# Mutating a minibinder against Reichenbachiella YceI

A loop phenylalanine, surrounded by binder side chains in the starting model, was the most distinctive residue of the site on the polyisoprenoid-binding protein YceI from Reichenbachiella. The binder was a helical minibinder of 66 residues.

Target sequence: MKYILTIFIISSCTFFSKAQTLKIEKGASTMEVQGTSSLHDWKSTVEEFTVEAILKEDQINNIQFSAIVKSIKSGKSGMDGNTYKALKEDKYPEIKFVSSQLNILKDRLIGTGQLTIAGKSKDIPINLIIKQNTTTTVNGNVKIKMTDYDITPPTAVFGTIKTGDEITIQFNFTLIKS

Starting binder: MTLEEFLEEVLEELEEKLKENGEDSSDIKKLIKIIKEIKYEGKPVDGHSDEEVIKEVRKAIDFFLN

All structures and all statements about binding came from computation, and none from measurement.

That phenylalanine, target F158, lay against binder V45, H48, V53 and E56. Binder helix 2 reached target L39 and H40, while helix 3 met target N82, P154 and I161. Each trial mutated the working design, meaning the best binder so far.

## Trial 1: D27L

If D27L were made, binding would be expected to suffer. In helix 2, D27 had rested against target L39 and H40 and hydrogen-bonded to H40. Leucine kept the packing but could not form that bond. The backbone of binder F64 also switched its hydrogen bond from target H40 to K76, suggesting that the bulkier side chain disturbed the fit. D27 stayed.

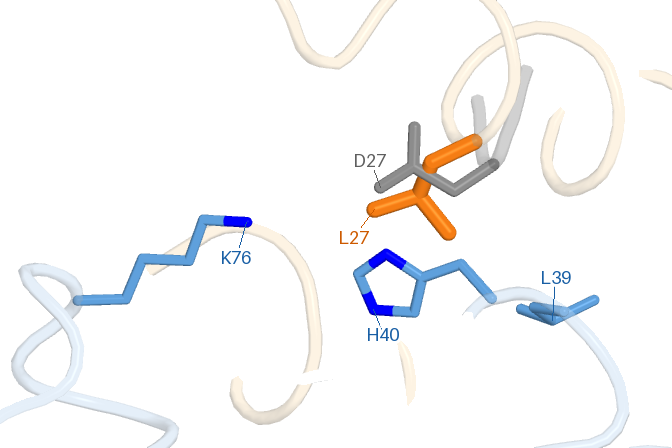
D27L near target L39, H40 and K76, with the old side chain gray, the new one orange and target residues blue. In every panel, a dashed line is a polar contact in that particular model; some don't hold up in repeat predictions, and the text doesn't count them.

## Trial 2: F63M

F63M yielded a binder predicted to be tighter. Both side chains packed against target N82 and P154 from helix 3, so the contacts did not explain the gain. Flexible methionine may have fitted that surface better than a rigid ring. The mutation entered the working design.

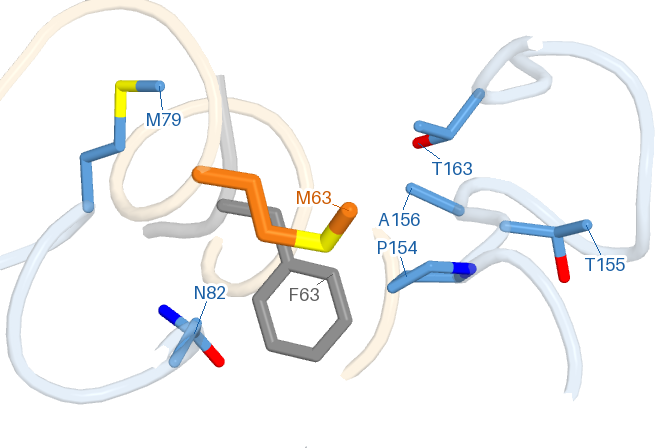
F63M among target M79, N82, P154, T155, A156 and T163.

## Trial 3: E56V+N66Y

Relative to the working design, E56V+N66Y was predicted to bind worse. In helix 3, E56 had hydrogen-bonded to the backbone of target V157 and F158; valine retained only packing against F158. At the binder's C terminus, tyrosine lost the backbone bonds from N66 to target G78 and M79 and merely grazed target K76. Binder K59 also let go of target T155 and A156. Either mutation could have been responsible, and neither was kept.

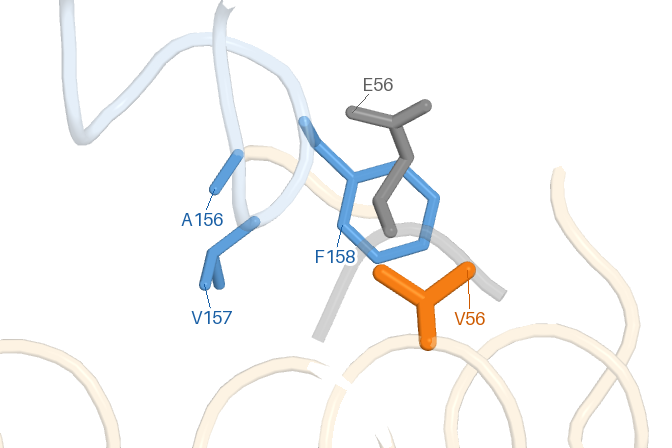
E56V beside target A156, V157 and F158.

## Trial 4: I32M+R58K

If I32M+R58K were made, predicted binding would be essentially untouched. Position 32 in helix 2 and position 58 in helix 3 had no lasting contact with the target before or after, which likely explained their tolerance. The working design was unchanged.

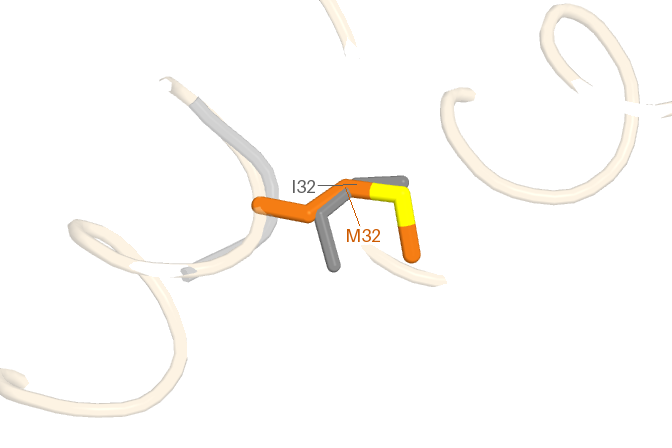
I32M, with no target residue close enough to draw.

## Trial 5: K59Q+L65M

K59Q+L65M, both in helix 3, yielded a looser binder in the prediction. K59 had hydrogen-bonded to the backbone of target T155 and leaned on A156, whereas glutamine only brushed target N82 and T155. Position 65 lost a marginal contact with target K76. Lysine's reach to a backbone carbonyl seemed the larger loss, although the mutations were not separated. Both were dropped.

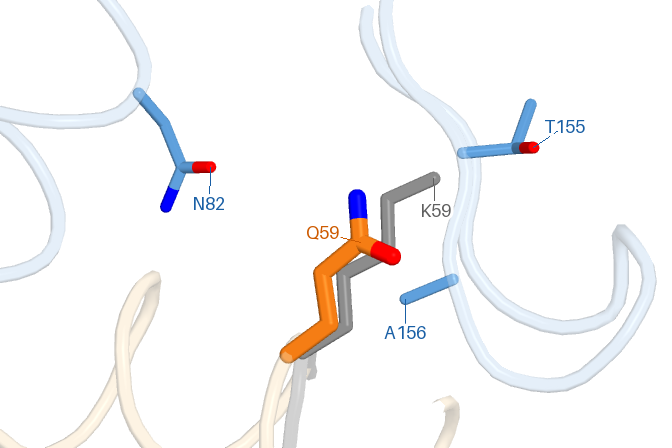
K59Q near target N82, T155 and A156.

## Trial 6: V53I+N66Q

Relative to the working design, V53I+N66Q was expected to bind about the same. Isoleucine in helix 3 met target F158 as valine had. Q66 preserved the bonds to target G78 and M79, plausibly because they ran between backbones and a similar amide side chain left them undisturbed. Neither mutation was carried forward.

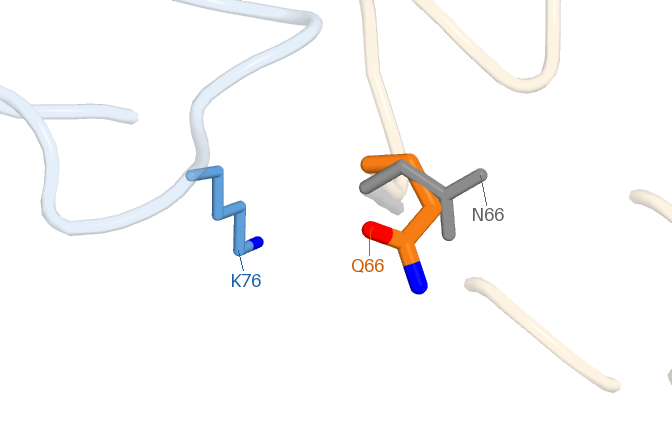
N66Q beside target K76.

## Trial 7: H48Y

With H48Y, modelled binding was about unchanged. This binder loop position lay against target F158 as either histidine or tyrosine, so one aromatic ring apparently served as well as the other. H48 remained.

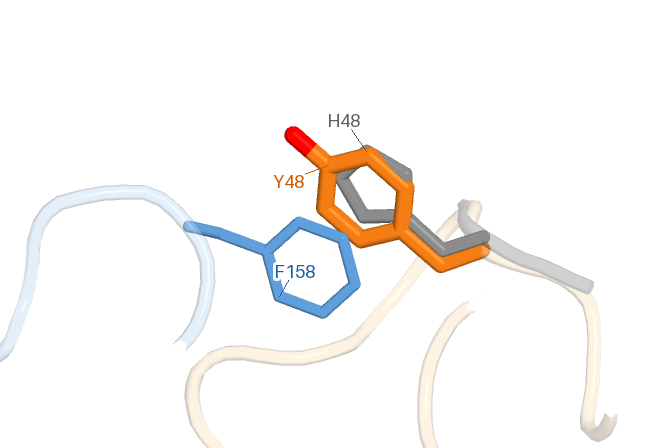
H48Y next to target F158.

## Trial 8: I34M+N66D

I34M+N66D yielded a binder predicted to be far looser. In helix 2, I34 had contacted target T160 and I161; methionine contacted V157 and I161. D66 lost the backbone bonds to target G78 and M79 and only skimmed G75 and K76. Binder D27 also lost its packing against target L39, and binder K30 its bond to the backbone of target S38. The detached terminus echoed trial 3, but the change at 34 could also have mattered. The pair was discarded.

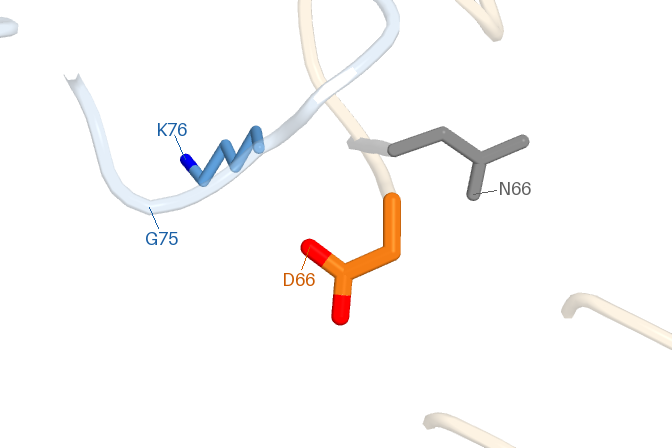
N66D near target G75 and K76.

## Trial 9: I34Q+M63E

Relative to the working design, I34Q+M63E was predicted to bind far worse. I34 had covered target T160 and I161, and M63 had covered target N82 and P154. The mutant could not be placed reliably on the target, so its contacts were unknown. Burying an amide and a charge in place of hydrophobic side chains may have been too costly. Neither mutation was kept.

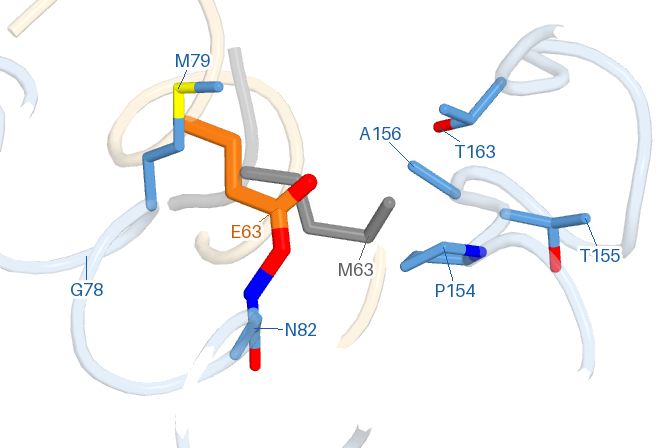
M63E with nearby target residues, including M79, N82 and P154.

## Trial 10: D27A+D62N

If D27A+D62N were made, binding would be expected to improve. Alanine still touched target L39 and H40 without the hydrogen bond to H40. In helix 3, N62 kept the backbone bond that D62 had made to target M79. Binder D24 gained a salt bridge to target K76, while binder K30 lost its bond to the backbone of target S38.

Alongside D27L, this suggested that small size mattered more at 27 than the hydrogen bond, though the gain could also have come from removing the charge at 62. Both mutations joined the working design.

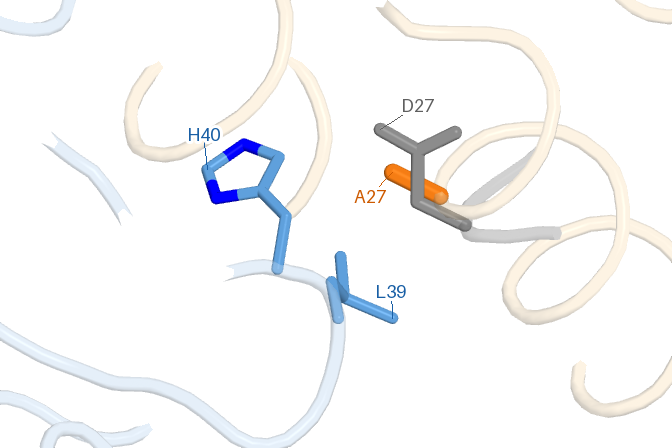
D27A beside target L39 and H40.

## Trial 11: L31I+M63Q

L31I+M63Q yielded a binder modelled as looser. In helix 2, I31 settled against target L39, which leucine had only grazed. Q63 hydrogen-bonded to target N82 but gave up methionine's contact with P154, and binder F64 lost its packing against target H40. The polar bond may not have repaid the lost nonpolar contact, although L31I was not ruled out. The pair was set aside.

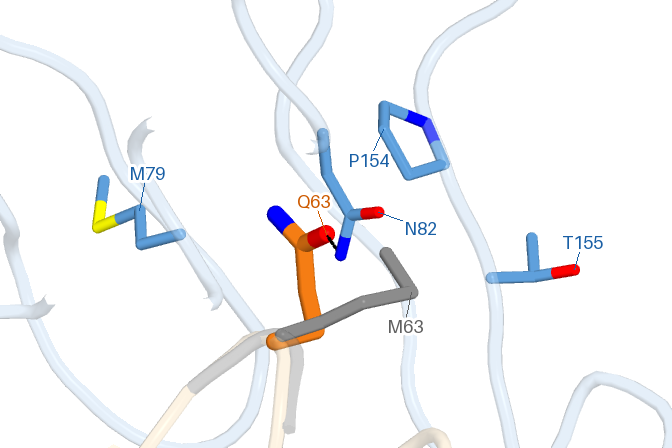
M63Q among target M79, N82, P154 and T155.

## Trial 12: E56F+N62S

Relative to the working design, E56F+N62S was computed to bind far worse. E56 had bonded to the backbone of target V157 and F158, and N62 to that of target M79. No dependable arrangement of the mutant complex emerged. A phenyl ring could not have replaced glutamate's hydrogen bonds, an explanation consistent with trial 3 but not isolated here. Both mutations were dropped.

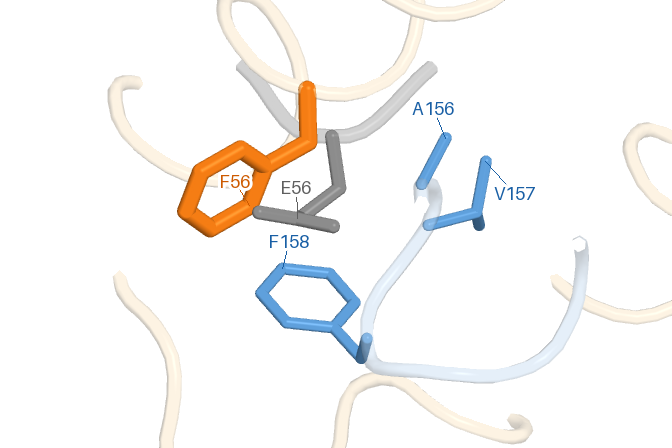
E56F near target A156, V157 and F158.

## Trial 13: E41S+M63L

With E41S+M63L, predicted binding stayed about the same. Position 41 in helix 2 made no sustained target contact either way. Leucine met target N82 and P154 as methionine had, supporting a preference for a nonpolar, nonaromatic side chain at 63. Binder P44 lost contact with target V157 at no apparent cost. The working design stood.

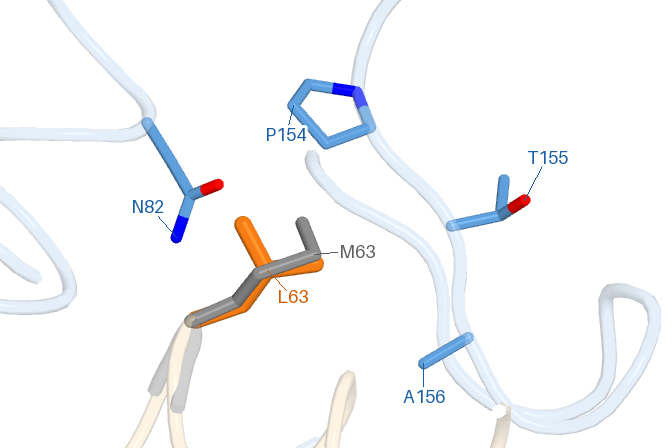
M63L among target N82, P154, T155 and A156.

## Trial 14: I32M

I32M, applied alone, yielded a binder predicted to be equivalent to the working design. As in trial 4, neither side chain at this helix 2 position engaged the target consistently. I32 was retained.

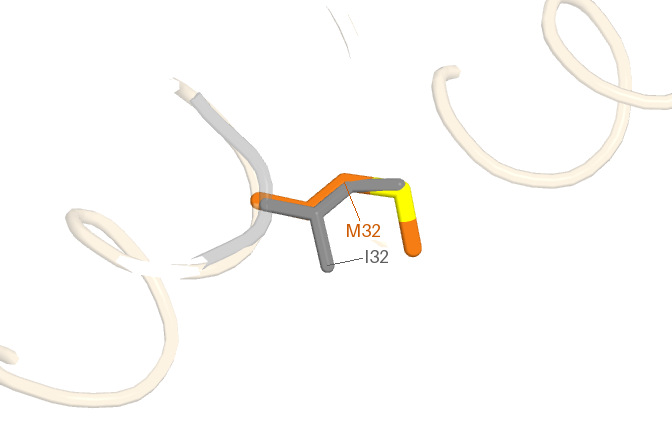
I32M in close-up, with no target residue within drawing range.

## Trial 15: E41T+F64Y

Relative to the working design, E41T+F64Y was predicted to bind better. In helix 3, tyrosine preserved phenylalanine's packing against target S37, L39, H40 and I161, and its backbone bond to H40. It added hydrogen bonds to target T163 and the backbone of P154. Position 41 stayed out of the interface, and binder P44 again parted from target V157. The new tyrosine hydroxyl was a plausible source of the gain, but F64Y was never tried alone. Both mutations were kept.

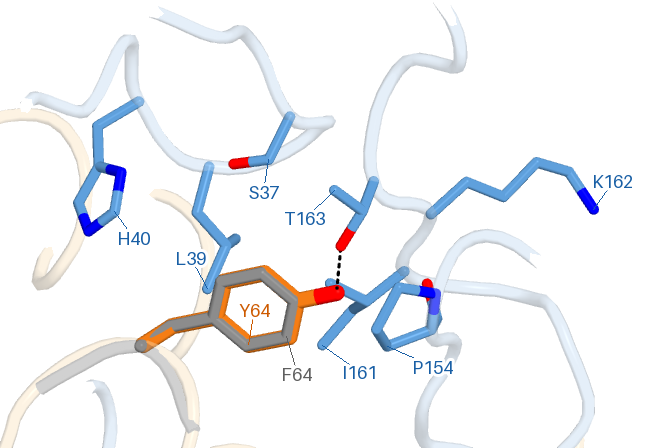
F64Y with target S37, L39, H40, P154, I161, K162 and T163.

## The design with D27A+E41T+D62N+F63M+F64Y

The best design came from trial 15. It was predicted to bind far better than the starting binder, with a confidently modelled interface.

Final binder: MTLEEFLEEVLEELEEKLKENGEDSSAIKKLIKIIKEIKYTGKPVDGHSDEEVIKEVRKAINMYLN

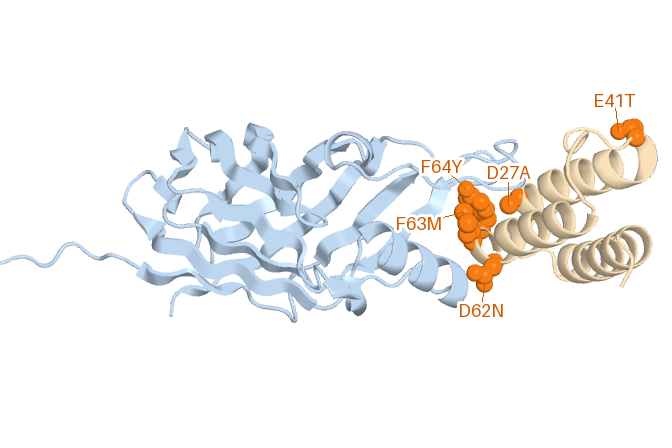
The final complex, with the target pale blue, the binder pale orange and side chains that differ from the start as orange spheres.

## What the target wanted

The predictions favored tyrosine at binder position 64, combining ring packing with hydrogen bonds, and methionine or leucine at 63 against target N82 and P154. In helix 2 they favored isoleucine at 34 against target T160 and I161, and a small alanine at 27, tested together with asparagine at 62. Around target F158, binder position 48 accepted histidine or tyrosine, and 53 accepted valine or isoleucine.

The favored designs also held the target's backbone: binder E56 bonded to target V157 and F158, binder K59 to target T155, and the main chain of binder N66 or Q66 to target G78 and M79. Binder D24 supplied a negative charge opposite target K76.

The predictions argued against leucine at 27. On the less certain evidence of paired mutations, they also disfavored glutamine or glutamate at 63, methionine or glutamine at 34, hydrophobic replacements at 56, glutamine at 59, and tyrosine or aspartate at 66.